# Variants of a minibinder against a Bacillus YokE-like PH domain-containing protein

The target was a YokE-like PH domain-containing protein from Bacillus.

Target sequence: MPTLLDTVKNLLHENETILFYAQCSLSLFLHRGPSMPGILLTTNKRLLFVYKEKNEPTPERYEEYFYEQIEEVKEHPHFFSSHISIYYNDDWVRFERIYDQNIRKQLCSIIQQQIVSSSLT

Starting binder sequence: MEEILRAMGIVMKEHLKTIKKMNELWKEWVAGEPTEETQKERWYYFELFIKNEKELEKLYNELMRELQ

Predicted complex (target, then binder):
Amino acid sequence: MPTLLDTVKNLLHENETILFYAQCSLSLFLHRGPSMPGILLTTNKRLLFVYKEKNEPTPERYEEYFYEQIEEVKEHPHFFSSHISIYYNDDWVRFERIYDQNIRKQLCSIIQQQIVSSSLT
Amino acid sequence: MEEILRAMGIVMKEHLKTIKKMNELWKEWVAGEPTEETQKERWYYFELFIKNEKELEKLYNELMRELQ
């Protein structure tokens, strides 16, 4: 059985590299349905969230967020719910359950850097 | 108030164990060789993690109402 990282490498474009990755949960339906555990990856092209639903057979599924369409990234430290969020296509997307402060800060820093880089083109 | 704080302590201890187990299973899922058994175990602990979060939030809200 391939690892998740092996699967992710098959999703990458020719000149796309992984900059950082972290475990988190994504709320695919803002106020309904359960959040999905998975891995958030920052690449030089986009954010990828890779996950597998509980009863769904292989392959893994993913959501993608292009830096050109991310207007804002925010860090939300909290006692019981620490997350980051991005403002994407007129809505907020939450990557929940990131309790390590260093990981949250690094994710936000990298995403912000990539947003700036994308606007220069 | 003492009862709420005691309950929060019990749930928090279990939650910390759950977080530790989830981190171990997540590392296996990302870079290890996952099996059907470890995938089921990962989902079991993720669901337990969600349950513990909801219980802690409930107890926190009860505590805040008593402090008003």

All structures and effects on binding were computed rather than measured, and may be mistaken.

## 1. p.Trp43Glu

The mutation p.Trp43Glu, in binder helix 2, was disfavored by the calculation. Neither this variant nor the starting design could be placed reliably on the target, so no contacts explained the difference. The starting design remained the running best.

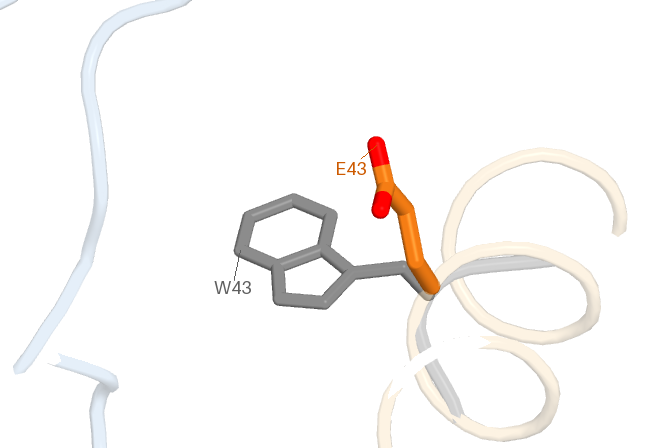
Close-up of p.Trp43Glu with the old binder overlaid on the new pose, the old side chain gray and the new orange; target residues, otherwise blue, were too distant to draw. Dashes in these pictures mark polar contacts in a single prediction; a bond that most other predictions lack is treated as absent in the text.

## 2. p.Gly32Ser

In the binder's loop, p.Gly32Ser was predicted to be harmless but of no benefit. The binding geometry stayed uncertain, and glycine was retained.

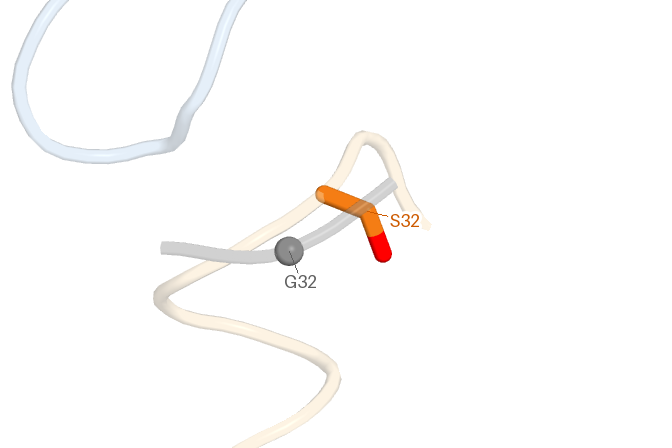
The site of p.Gly32Ser, with no target residue near enough to show.

## 3. p.Trp26Phe

With p.Trp26Phe in helix 1, the design was more likely to bind, by the model. A well-defined complex emerged, in which binder Phe26 lay against target Tyr21, Gln23 and Ile39. The smaller, wholly nonpolar ring may have fitted this strand surface better than the indole. This variant became the running best.

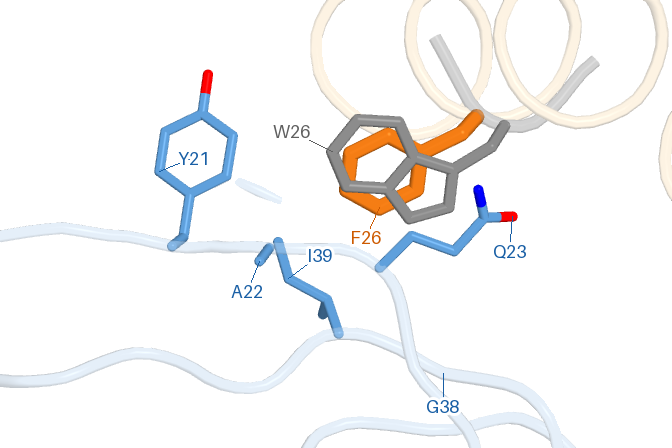
The mutation p.Trp26Phe beside target Tyr21, Gln23 and Ile39.

## 4. p.Phe46Asp/p.Glu53Tyr/p.Tyr60Trp

The helix 2 combination p.Phe46Asp/p.Glu53Tyr/p.Tyr60Trp was strongly disfavored and was discarded. In the running best, binder Phe46 covered target Ser25, Ser35 and Pro37, binder Glu53 formed a salt bridge with target Arg97, and binder Tyr60 met target Phe80. The variant had no dependable placement. Burying a carboxylate, removing the salt bridge or enlarging a ring could each have contributed.

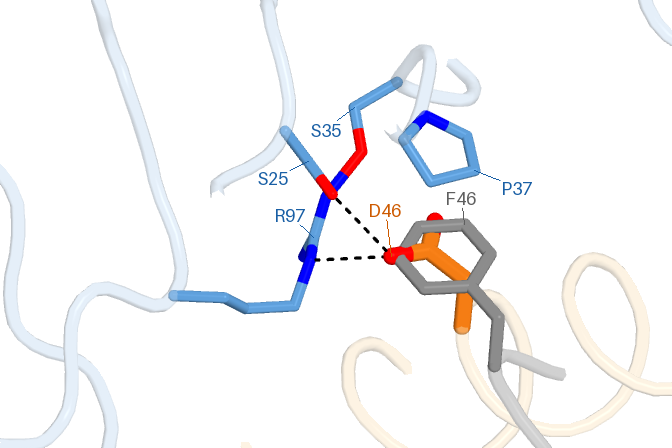
The mutation p.Phe46Asp among target Ser25, Ser35, Pro37 and Arg97.

## 5. p.Glu47Asn

The model predicted p.Glu47Asn to be harmful. Glu47, in binder helix 2, had made a salt bridge with target Lys54, which a neutral amide could not reproduce. That loss may explain why the pose became uncertain, and glutamate was kept.

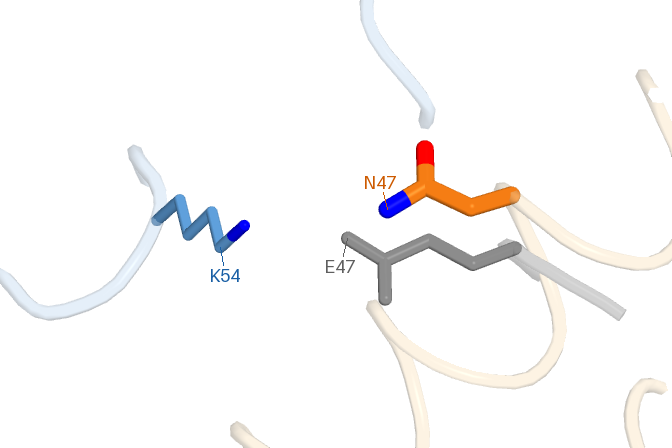
The mutation p.Glu47Asn next to target Lys54.

## 6. p.Phe26Tyr

After p.Phe26Tyr, the design was far less likely to bind, by the model. Binder Phe26 had rested on target Tyr21, Gln23 and Ile39, whereas the variant could not be positioned with confidence. The added hydroxyl was perhaps costly to accommodate on this partly nonpolar patch. Phenylalanine stayed.

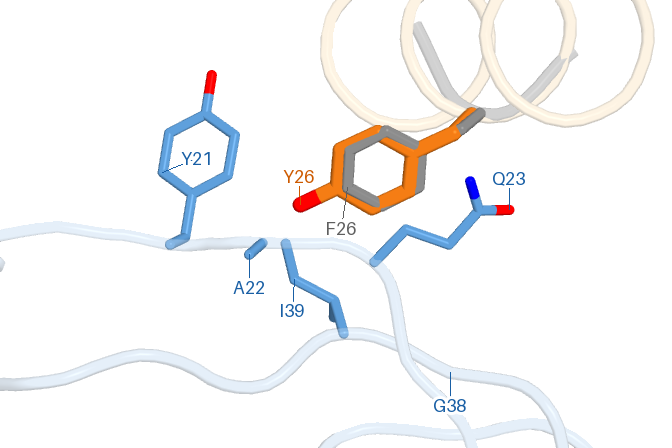
The p.Phe26Tyr variant overlaid on the earlier pose, near target Tyr21, Gln23 and Ile39.

## 7. p.Asn23Glu/p.Trp43Tyr/p.Glu57Arg

Together, p.Asn23Glu/p.Trp43Tyr/p.Glu57Arg were predicted to be very harmful and were not kept. Beforehand, Asn23 in binder helix 1 hydrogen-bonded to target Gln23. In binder helix 2, Trp43 lay across target Met36, Pro37, Glu53 and Lys54, and Glu57 touched target Phe80. No reliable complex remained, and the penalty could not be assigned to any one mutation.

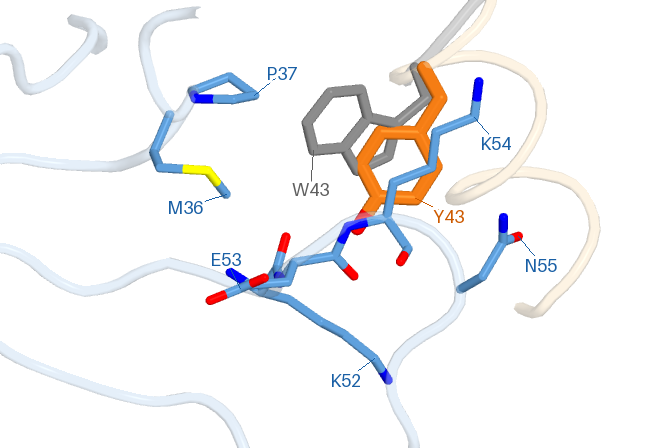
The mutation p.Trp43Tyr overlaid on the earlier pose, with target Met36, Pro37 and Lys52 to Asn55.

## 8. p.Phe49Leu

The helix 2 mutation p.Phe49Leu was strongly favored by the calculation and gave the new running best. Binder Phe49 had pressed against target Arg97 and Tyr99, which leucine only grazed, so local contacts did not explain the gain. Elsewhere, binder Glu33 gained a backbone hydrogen bond with target Pro2, and binder Pro34 and Phe46 reached target Lys52 and Met36, respectively, while binder Val30 left target Leu5. A smaller side chain may have let the binder settle more comfortably as a whole.

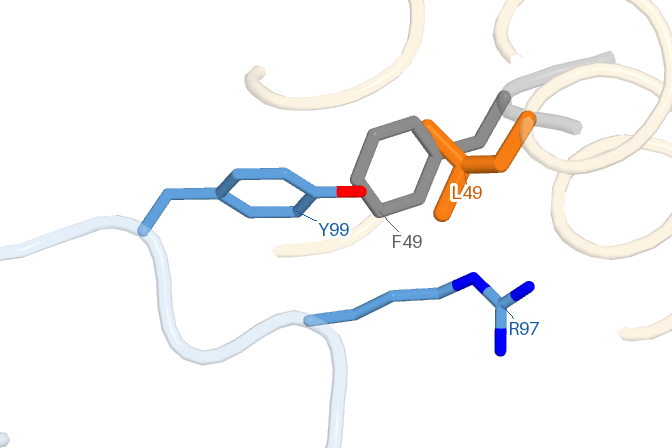
The mutation p.Phe49Leu facing target Arg97 and Tyr99.

## 9. p.Ala31Met

With p.Ala31Met, at the end of helix 1, the design was about as likely to bind, by the model. Alanine had skimmed target Pro2 and Thr3, and methionine made similarly faint contact with target Thr3, Leu5 and Tyr21. Binder Trp29 and Val30 gained backbone hydrogen bonds to the target's N-terminal segment, but binder Glu33 lost its own, and some packing disappeared. These changes may have cancelled out, and the mutation was not adopted.

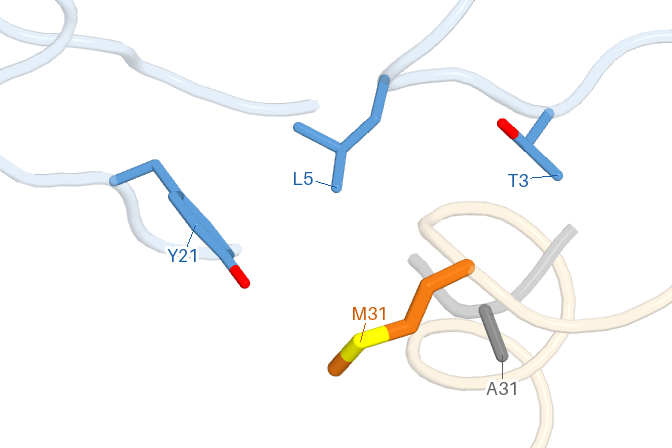
The mutation p.Ala31Met near target Thr3, Leu5 and Tyr21.

## 10. p.His15Phe

The helix 1 mutation p.His15Phe was neither favored nor disfavored. Phenylalanine turned a glancing contact with target Tyr99 into packing, and binder Val30 regained target Leu5. The added contact brought no clear predicted advantage, so the running best was unchanged.

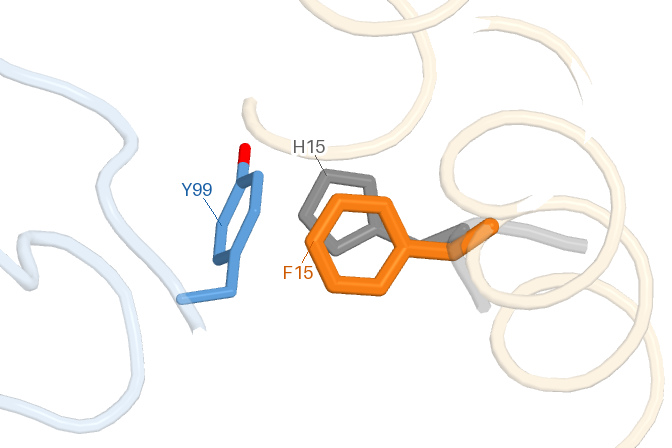
The mutation p.His15Phe alongside target Tyr99.

## 11. p.Glu28Ile/p.Pro34Leu/p.Phe46Met

The set p.Glu28Ile/p.Pro34Leu/p.Phe46Met was predicted to be helpful, and all three mutations were carried forward. Binder position 28, in helix 1, made no lasting target contact in either form, and Leu34 in the loop touched target Lys52 as proline had. Binder Met46 kept target Ser25, Ser35 and Pro37 but exchanged Met36 for Arg97.

Binder His15 now packed against target Tyr99, and binder Trp29 hydrogen-bonded to target Glu60, while packing on target Tyr21 and Ala22 was lost. Flexible methionine may have followed the strand surface better than a rigid ring, although no mutation was tested alone.

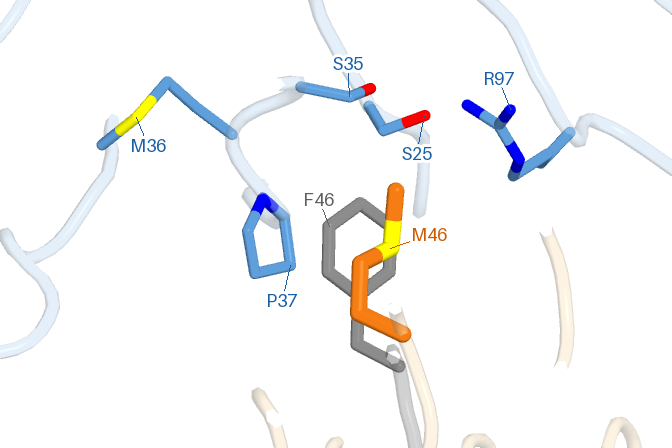
The mutation p.Phe46Met with target Ser25, Ser35, Met36, Pro37 and Arg97.

## 12. p.Glu53Ile

Introducing p.Glu53Ile made the design much less likely to bind, by the model. Isoleucine preserved packing against target Phe80 and Arg97, but lost the salt bridge to Arg97 and the hydrogen bond to target Tyr99. Binder His15, Arg42 and Met46 also lost contacts. Packing alone apparently could not replace the carboxylate's polar interactions, and glutamate was retained.

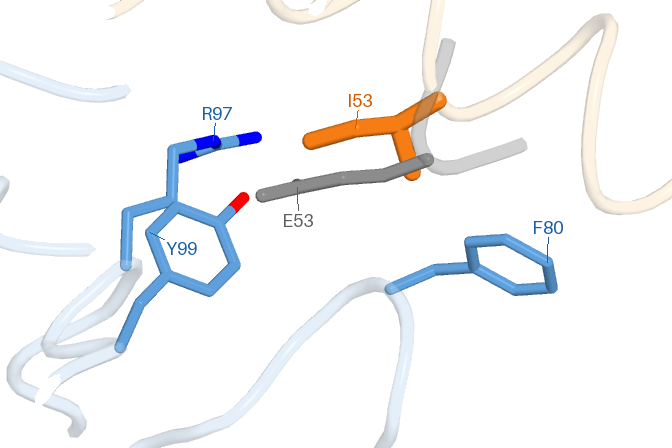
The mutation p.Glu53Ile amid target Phe80, Arg97 and Tyr99.

## 13. p.Gly32Leu/p.Leu49Asp/p.Glu53Gln

The variant p.Gly32Leu/p.Leu49Asp/p.Glu53Gln was heavily disfavored and was set aside. Binder Leu32 packed against target Thr3 and Leu4, which glycine had only brushed. Binder Asp49 kept leucine's contact with target Arg97, adding a salt bridge to it and a hydrogen bond to target Tyr99. Binder Gln53 retained target Phe80 and Tyr99 and gained Ser81, but lost Arg97.

A salt bridge from position 49 may have been a poor substitute for one from position 53, though replacing the flexible loop glycine could also have mattered.

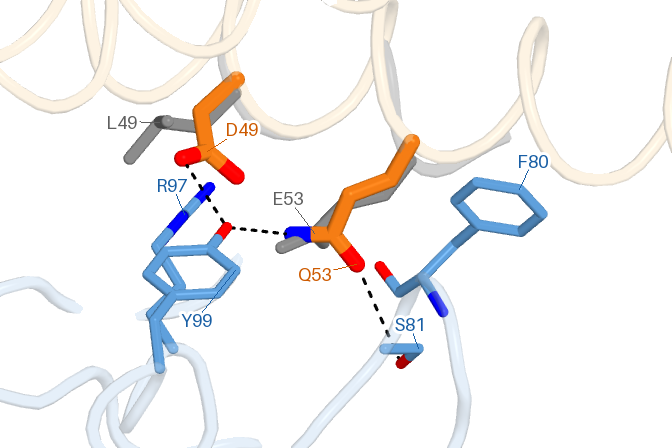
The mutations p.Glu53Gln and p.Leu49Asp with target Phe80, Ser81, Arg97 and Tyr99.

## 14. p.Trp43Gln

For p.Trp43Gln, the prediction was of great harm. Binder Trp43 had spanned target Met36, Pro37 and Lys54, whereas glutamine found no stable partner. Hydrogen bonds from binder Trp29 to target Glu60 and from binder Gln39 to the target Lys52 backbone also vanished. Like the earlier glutamate variant, this suggested that a smaller polar side chain could not replace the broad indole, which was kept.

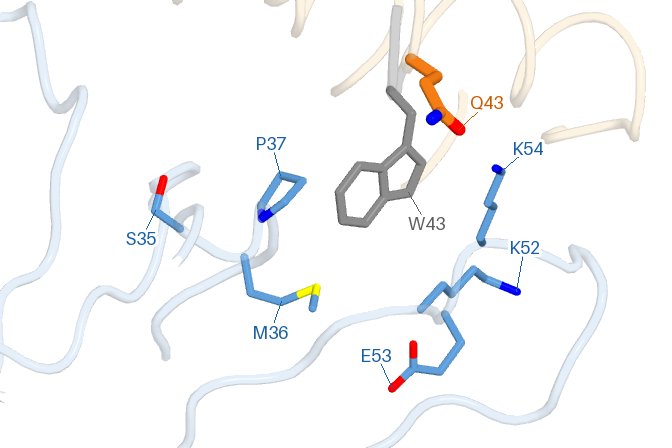
The mutation p.Trp43Gln opposite target Met36, Pro37 and Lys54.

## 15. p.Phe26Tyr/p.Val30Ile/p.Tyr60Arg

Carrying p.Phe26Tyr/p.Val30Ile/p.Tyr60Arg, the design was less likely to bind, by the model, and did not replace the running best. Binder Tyr26 still lay on target Gln23 and Ile39, and binder Ile30 added packing to the backbone hydrogen bond with target Leu4. Binder Tyr60 had covered target His78, Phe79 and Phe80, but arginine scarcely reached Phe80. Lost aromatic packing was a plausible cause, as was the previously disfavored hydroxyl at position 26.

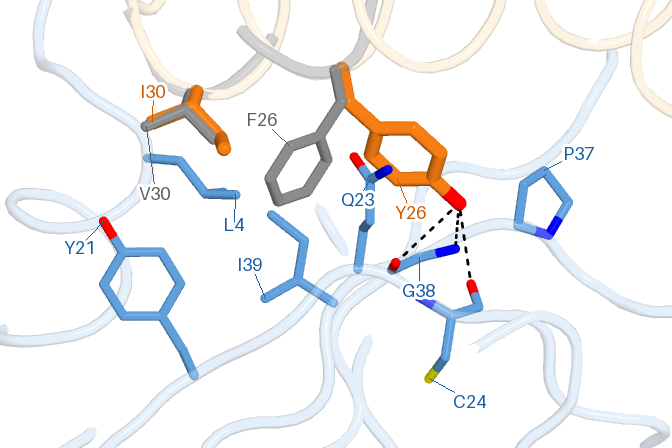
The mutations p.Phe26Tyr and p.Val30Ile near target Leu4, Tyr21, Gln23 and Ile39.

## 16. p.Met22His/p.Trp29Met/p.Gln39Asp

The combination p.Met22His/p.Trp29Met/p.Gln39Asp was predicted to be severely harmful and was dropped. In binder helix 1, His22 hydrogen-bonded to target Gln23, which methionine had hardly touched. Binder Trp29 had engaged target Leu4, Gly38, Ile39, Tyr51 and Glu60, whereas Met29 merely grazed Leu4 and Ile39. In binder helix 2, Asp39 lost glutamine's hydrogen bonds to the backbone of target Lys52 and Glu53. These losses probably outweighed the new bond, although their separate costs were unknown.

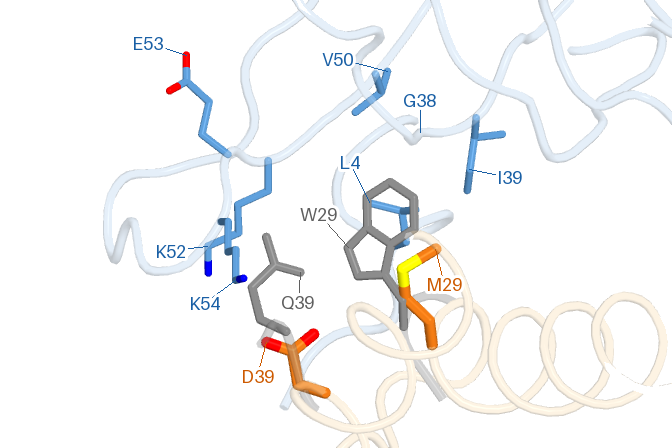
The mutations p.Trp29Met and p.Gln39Asp with target Leu4, Gly38, Ile39, Lys52 and Glu53.

## The best design and the target's preferences

Variant 11 was the best overall and, by the model, far more likely to bind than the starting design. It carried p.Trp26Phe/p.Glu28Ile/p.Pro34Leu/p.Phe46Met/p.Phe49Leu.

Final binder sequence: MEEILRAMGIVMKEHLKTIKKMNELFKIWVAGELTEETQKERWYYMELLIKNEKELEKLYNELMRELQ

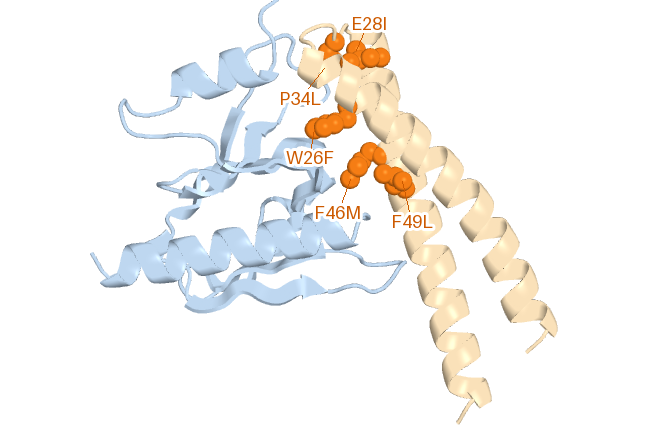
The final complex, with the target pale blue, the binder pale orange and side chains differing from the start as orange spheres.

The predictions favored nonpolar side chains of suitable size along both binder helices. Single mutations supported phenylalanine at position 26, against target Gln23 and Ile39; tryptophan at 43, over target Met36, Pro37 and Lys54; and leucine rather than phenylalanine at 49, beside target Arg97. Support for binder Trp29 and Met46 on the target's strands, and for binder Tyr60 on its aromatic His78 to Phe80 loop, came only from combined mutations.

Among polar residues, the calculation most clearly favored glutamate at binder position 53, paired with target Arg97 and Tyr99. Binder Asn23 and Gln39 supplied hydrogen bonds through amide side chains but were never varied alone. Binder Glu47 was preferred to asparagine, although its salt bridge was not among the final contacts.

The predictions argued against tryptophan or tyrosine at binder position 26, smaller polar residues at 43 and loss of the carboxylate at 53. Larger side chains at 15 and 31 offered no clear computed benefit.